The target is a YchJ-like middle NTF2-like domain-containing protein from Bacteroidia, possibly a single domain of it: MNKNCFCGNTIAYKECCGAIHSGERKAIKAEDLMRSRYTAFVLADVDYILATYSSETCPSDQKKEILEWTKSVEWIGLEVINVEKGSGEDAIGWVEFKASFIEKGQKQMIHEKSFFRKENDSWVYVSGEYIKPANNKKENLPNRNDSCYCGSGKKFKKCCM

The starting design is an 80-residue minibinder: SLKAAEDFLYPVHNEMVRAAEKIIIEGDGISREDLEEIIKLAKRYKKRVKKLEKDFAGTFLYRRLLRAFKNILKYEKRLQ

A model of the two together, with the target as the first chain:
Amino acid sequence: MNKNCFCGNTIAYKECCGAIHSGERKAIKAEDLMRSRYTAFVLADVDYILATYSSETCPSDQKKEILEWTKSVEWIGLEVINVEKGSGEDAIGWVEFKASFIEKGQKQMIHEKSFFRKENDSWVYVSGEYIKPANNKKENLPNRNDSCYCGSGKKFKKCCM
Amino acid sequence: SLKAAEDFLYPVHNEMVRAAEKIIIEGDGISREDLEEIIKLAKRYKKRVKKLEKDFAGTFLYRRLLRAFKNILKYEKRLQ
């Protein structure tokens, strides 16, 4: 019994991404598909990940590599930043999001503007642009006494430093 | 520096992603000239990017960039 879906929506997994994964409910918006794909990465459901790629961009020869990567990281969370088109009546859409994870003890963040389109009346992921972190000269790593970004609740100097 | 190389890889990756989106969105309607230009650009960038393999192989960004090149270059057959 989970309080919130892995994708960050304030409803349980079973009624959110899980309903889409099981086929009980169709992803109506591109955002719904994007959230369901993020959750599939969290659950290492590589078959779902591949099945929801566009036929034009599907990395079908990389199933093992994708599985190994998603299992090798600790997923922290997803934040949807912006949506451009991608409603139930649209043929294309974009979803901008930040996905955070720990890899080899280091906090990583993917900031992506992902392109989606309908193929055979279902949303699929096509590709995404990566948005580089702001180049404002501020440090990207926490100071020693800052809270660690891995979600442990410990100071950065005691955890991921 | 690694930051300078990353400053190169991000724009190249994103340009290749946008180019692939153009091909996919326009479908059969993309002009031969536009497709030829995109293929030529992808080949030129791929050659330059491969020189960074030693320092960036295995990174997420580099892996995705190689995939982006593959997704574009498969369309070269339309020019044959």

The binder's first helix lies along the target strand carrying Gly128, Glu129 and Tyr130, reaching Lys132 at one end and Phe115 and Arg117 at the other. Its third helix meets target Tyr130, the helix bearing Glu65 and Trp69, and the loop from Tyr53 to Gln62. All structures and changes in binding described here come from computation, not experiment. Each variant mutates the best binder so far, called the reference, and is compared with it.

## Variant 1

Asp7Glu alters the salt-bridge partner of target Lys132, and Phe60Val shrinks a ring resting on target Trp69, Ile110 and Tyr130. Asn71Arg and Tyr75Arg replace residues touching target Thr57 and Glu56, respectively. The variant ranks far worse. The binder shifts, and Glu7 and Val60 make no lasting contact. Both arginines keep the old partners, Arg75 through a salt bridge, so no single culprit stands out.

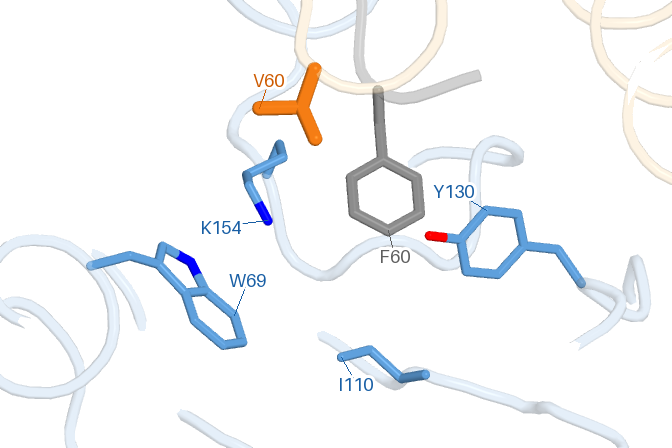
Phe60Val near target Trp69, Ile110 and Tyr130, with the old side chain gray, the new one orange and target residues blue. Each close-up shows one of several predicted models, with close polar atoms joined by dashes; the text goes by what most predictions agree on, which may be fewer bonds.

## Variant 2

Phe60Val returns with Ile24Leu, at a residue against target Glu56 and Arg117, and Arg64Trp, which replaces a hydrogen-bond donor to target Tyr130. The ranking is essentially unchanged. Leu24 and Trp64 preserve the packing without the hydrogen bonds, while Val60 again loses contact. Removing the phenylalanine therefore seems insufficient to explain variant 1.

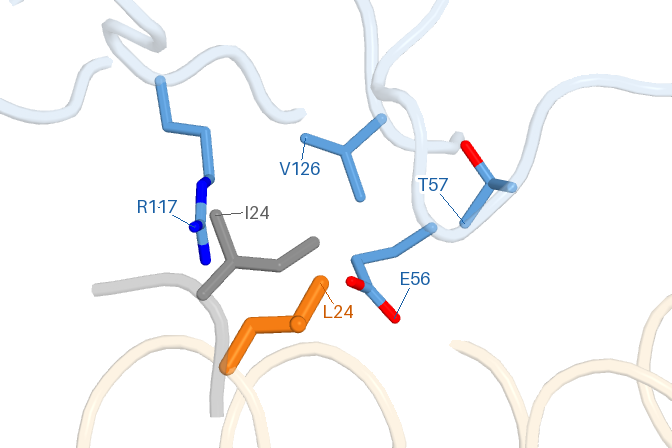
Ile24Leu beside target Glu56, Thr57, Arg117 and Val126.

## Variant 3

Asn14Asp and Asn71Asp turn amides into acids. Binder Asn14 lies against target Glu129 and hydrogen-bonds to the Tyr130 backbone, while Asn71 touches target Thr57. The pair is predicted to weaken binding greatly. Asp14 loses the hydrogen bond and brings negative charge close to Glu129. Repulsion is a likely cause, although Asp71, still on Thr57, may contribute.

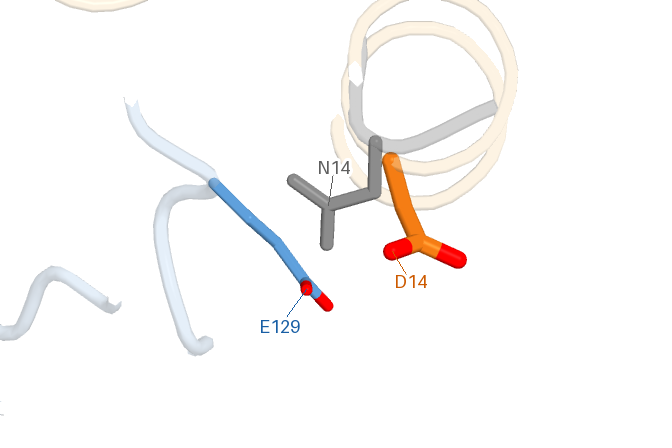
Asn14Asp beside target Glu129, with the old binder laid onto the new pose.

## Variant 4

His13Trp enlarges a ring on target Tyr130, and Val17Gln puts an amide where valine covers target Gly128 and Glu129. This variant ranks about level with the reference. Trp13 stays on Tyr130, and Gln17 hydrogen-bonds to the Gly128 backbone. That gain may be offset elsewhere, since binder Tyr10 leaves target Lys132.

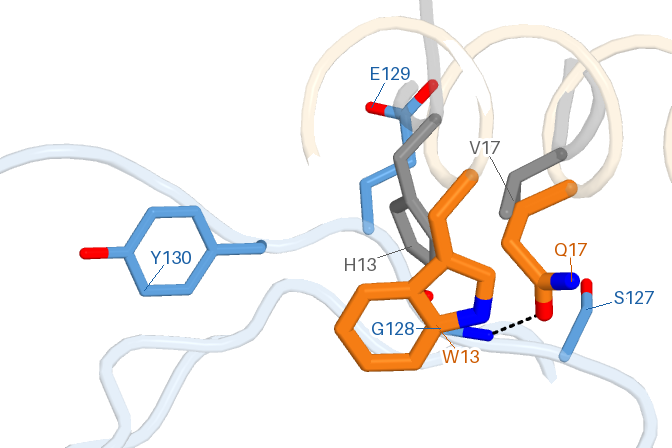
Val17Gln and His13Trp along target Ser127 to Tyr130.

## Variant 5

His13Phe and Val17Tyr revisit these positions over the target strand, joined by Leu61Gln at another residue packed on target Tyr130. The result ranks far worse. Phe13 retains Tyr130, Tyr17 spreads to target Phe115 and Ser127, and Gln61 only grazes Tyr130. The pose moves, perhaps because tyrosine is too bulky here or because leucine's nonpolar support is gone.

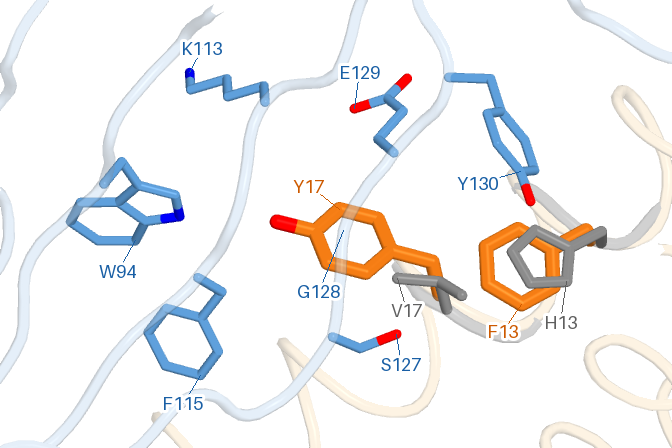
Val17Tyr and His13Phe near target Phe115 and Ser127 to Tyr130, with the old binder laid onto the new pose.

## Variant 6

Tyr10Lys removes a ring from target Tyr130 and Lys132, and Asn14Tyr replaces the amide at target Glu129 and Tyr130. Glu21Gln and Ile24Leu alter residues on target Phe115 and on Glu56 and Arg117, respectively. Predicted binding weakens sharply. No reliable placement emerges, so new contacts cannot be read. Leu24 was tolerated earlier, which casts suspicion on the other mutations.

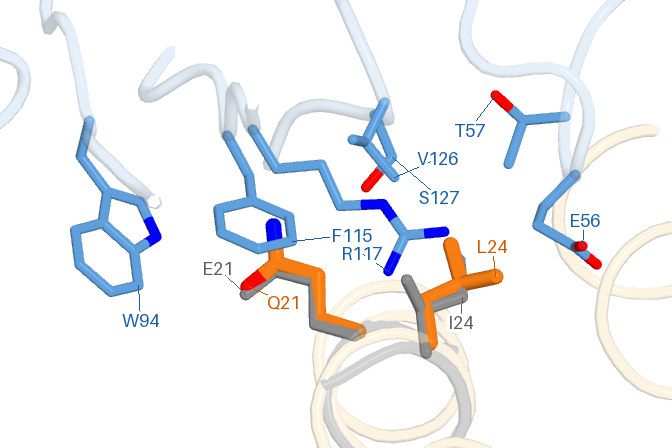
Ile24Leu and Glu21Gln near target Glu56, Trp94, Phe115 and Arg117, with the variant laid onto the earlier pose.

## Variant 7

Lys3Val removes a positive charge near target Lys132, and Ile25Leu reshapes a contact with target Phe115. Arg67Tyr replaces a residue that touches target Pro59 and hydrogen-bonds to Tyr53 and Gln62. The ranking hardly moves. In a shifted pose, Val3 is free, Leu25 adds target Ile92, and Tyr67 rests on Pro59 and Gln62. The arginine's hydrogen bonds appear dispensable.

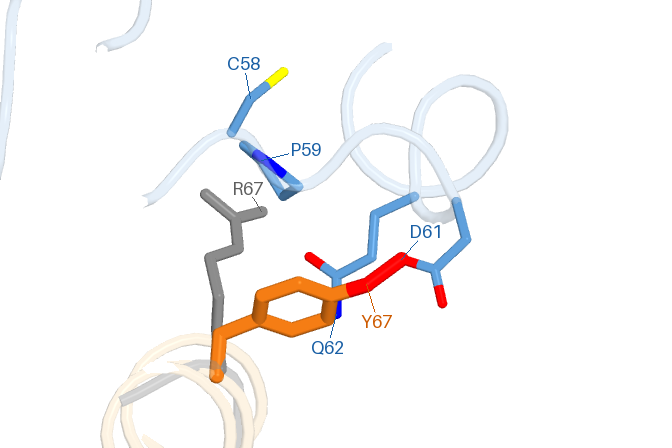
Arg67Tyr near target Pro59 and Gln62, with the old binder laid onto the new pose.

## Variant 8

Asp7Glu and Arg63Glu alter the salt-bridge partners of target Lys132 and Glu65, while Phe60Glu replaces the ring on target Trp69, Ile110 and Tyr130. Predicted binding stays about the same. Both bridges vanish and Glu60 makes only glancing contact. These interactions may matter little, or a new bridge from binder Arg64 to target Glu112 may compensate.

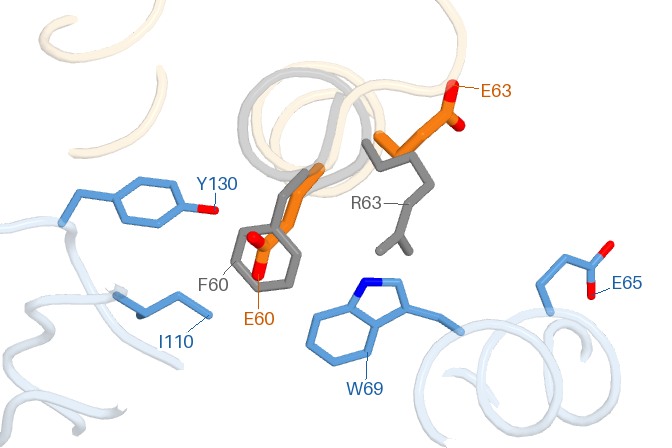
Phe60Glu and Arg63Glu near target Glu65, Trp69, Ile110 and Tyr130.

## Variant 9

Ala20Leu enlarges a residue with no regular target contact. Phe60Pro replaces the same ring, and Arg67Leu removes the hydrogen bonds to target Tyr53 and Gln62. The variant ranks better and becomes the reference. Leu20 brushes target Thr57, Pro60 sits on Trp69, and Leu67 on Pro59. Compact nonpolar groups may suit these target rings, but the contacts do not clearly explain the gain.

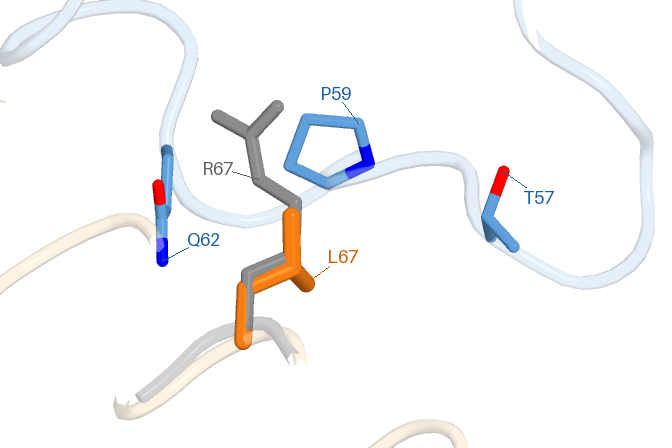
Arg67Leu near target Thr57, Pro59 and Gln62, with the old binder laid onto the new pose.

## Variant 10

Lys3Gln changes a residue now clear of the target, and Arg48Gln changes one in the second helix that touches target Cys160. The ranking holds steady. Neither glutamine engages the target, suggesting that both positions are peripheral.

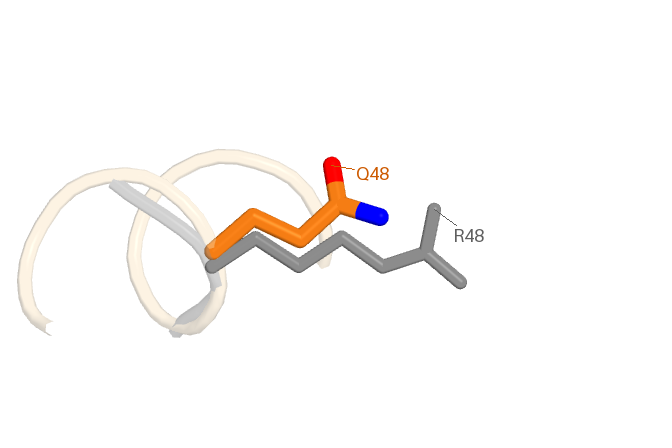
Arg48Gln, with the old binder laid onto the new pose and no target residue close enough to draw.

## Variant 11

Val17Ile adds bulk over target Gly128 and Glu129, and Arg18Thr removes a salt bridge to Glu129. Lys70Tyr and Lys74Phe replace lysines bonded to target Asp61 and the Glu56 backbone. Together they rank far worse. The binder has no dependable pose, plausibly because it gives up positive charges facing an acidic surface.

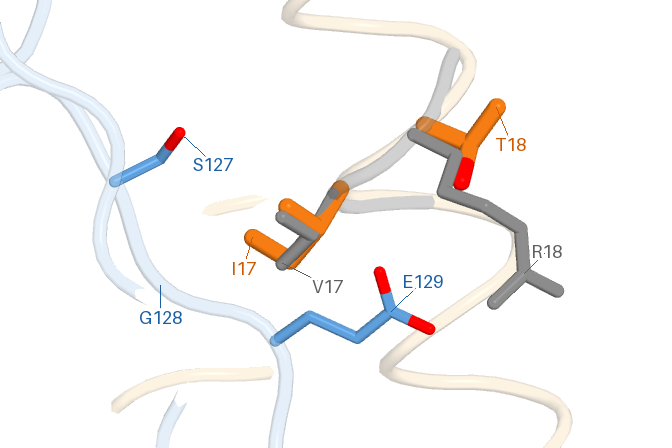
Val17Ile and Arg18Thr near target Ser127, Gly128 and Glu129.

## Variant 12

Asn14Gln lengthens the amide that touches target Glu129 and bonds to the Tyr130 backbone. Arg44Met changes a second-helix residue without target contacts. The pair is predicted to strengthen binding and is carried forward. Gln14 hydrogen-bonds to Glu129, and the binder resettles so that its Tyr10 also reaches target Ile131 and Pro133. Met44 remains uninvolved, making glutamine's longer reach the likelier cause, though it is not tested alone.

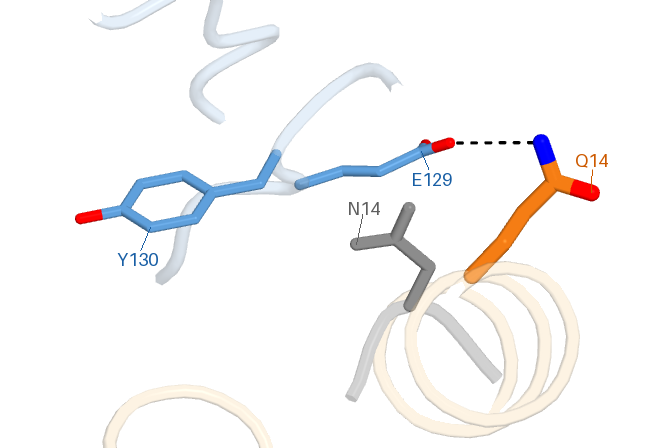
Asn14Gln beside target Glu129 and Tyr130.

## Variant 13

Lys3Glu reverses a charge that now skims target Asn135, and Leu41Lys adds one away from the interface. The variant ranks alongside the reference. Glu3 only brushes target Lys137 and Lys41 makes no contact, so neither charge seems close enough to matter.

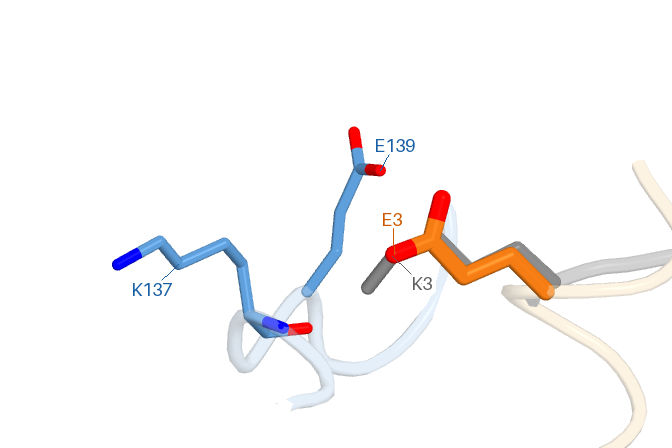
Lys3Glu near target Lys137 and Glu139, with the old binder laid onto the new pose.

## Variant 14

Tyr10Lys removes the ring spanning target Tyr130 to Pro133. Arg18Asn and Tyr75Leu remove bonds to target Glu129 and Glu56, and Leu67Ile alters a slight contact with target Gln62. Binding is predicted to weaken greatly, and the binder's position becomes uncertain. Positions 10, 18 and 75 have each appeared in an earlier large loss, so any could be responsible.

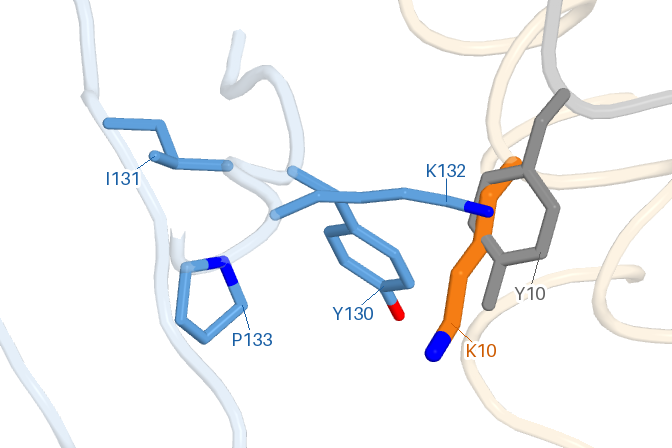
Tyr10Lys beside target Tyr130, Ile131, Lys132 and Pro133.

## Variant 15

Gln14Met replaces the hydrogen-bond donor to target Glu129. Ile24Glu puts an acid against target Glu56, Phe115, Arg117 and Val126. This variant ranks worse. The pose shifts, and Met14 touches Glu129 without bonding. Glu24 forms a salt bridge with Arg117 but leaves Phe115 and sits near the like-charged Glu56, so the costs probably outweigh the new bridge.

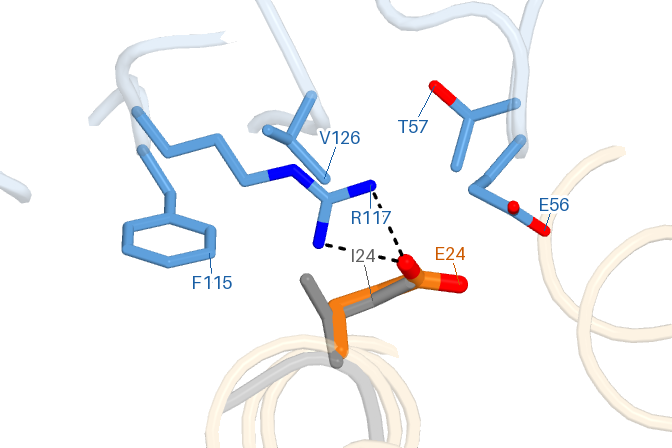
Ile24Glu near target Glu56, Phe115, Arg117 and Val126, with the old binder laid onto the new pose.

## Variant 16

Pro11Ala and Leu41Lys change residues outside the interface. His13Asn shortens a residue lying on target Glu129 and Tyr130 and bonded to the latter's backbone. Arg64Asn replaces one bonded to target Glu112, Tyr130 and the Gly128 backbone. The variant ranks better and becomes the reference. In an adjusted pose, both asparagines keep the backbone hydrogen bonds, and binder Pro60 reaches target Ile110. Short amides may fit the strand more closely, and alanine may steady the first helix, but their contributions cannot be separated.

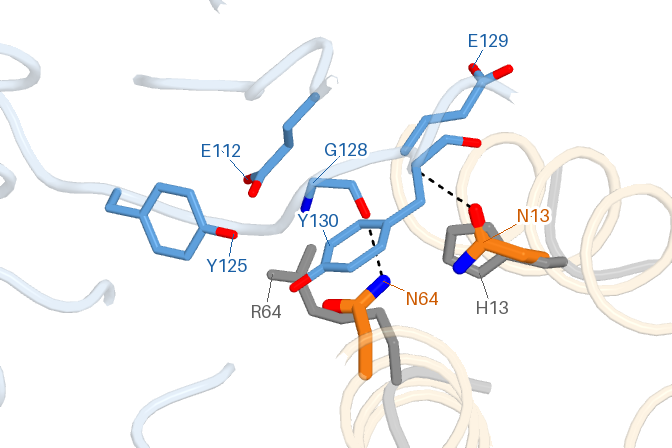
Arg64Asn and His13Asn near target Glu112 and Gly128 to Tyr130.

## The resulting design

Variant 16, which inherits the mutations of variants 9 and 12, is the best overall. It ranks far better than the start and has a confidently predicted interface: SLKAAEDFLYAVNQEMVRALEKIIIEGDGISREDLEEIIKKAKMYKKRVKKLEKDFAGTPLYRNLLLAFKNILKYEKRLQ

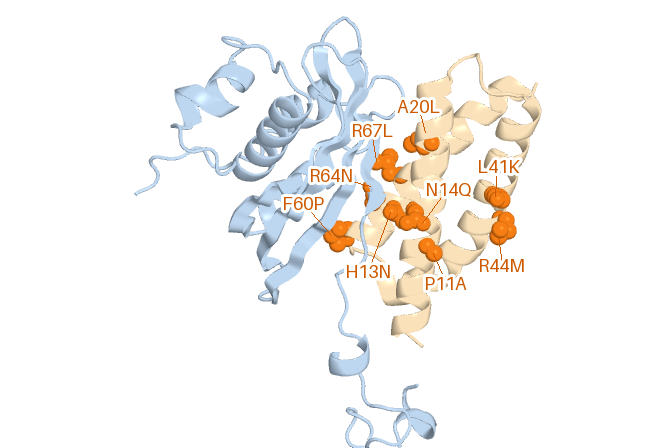
The final complex, with the target pale blue, the binder pale orange and side chains that differ from the start as orange spheres.

The predictions favor a binder centered on target Gly128 to Tyr130. Neutral amides suit this strand: asparagines at binder positions 13 and 64 bond to its backbone, and glutamine at 14 bonds to Glu129, with Arg18 supplying the opposite charge. Around them, the favored packing comes from binder Tyr10 along target Tyr130 to Pro133, a compact Val17, Leu61 on target Tyr130, and aliphatic residues at 24 and 25 near target Phe115. Binder Lys70, Asn71 and Tyr75 hold target Asp61, Thr57 and Glu56 and are best retained, while positions 3, 60 and 67 allow variety.

The predictions disfavor acids at binder positions 14 and 24 beside target glutamates, a large ring at 17, lysine at 10, and removal of the positive charges facing target Glu129 and Asp61. Because mutations always came in groups, each of these preferences remains an inference.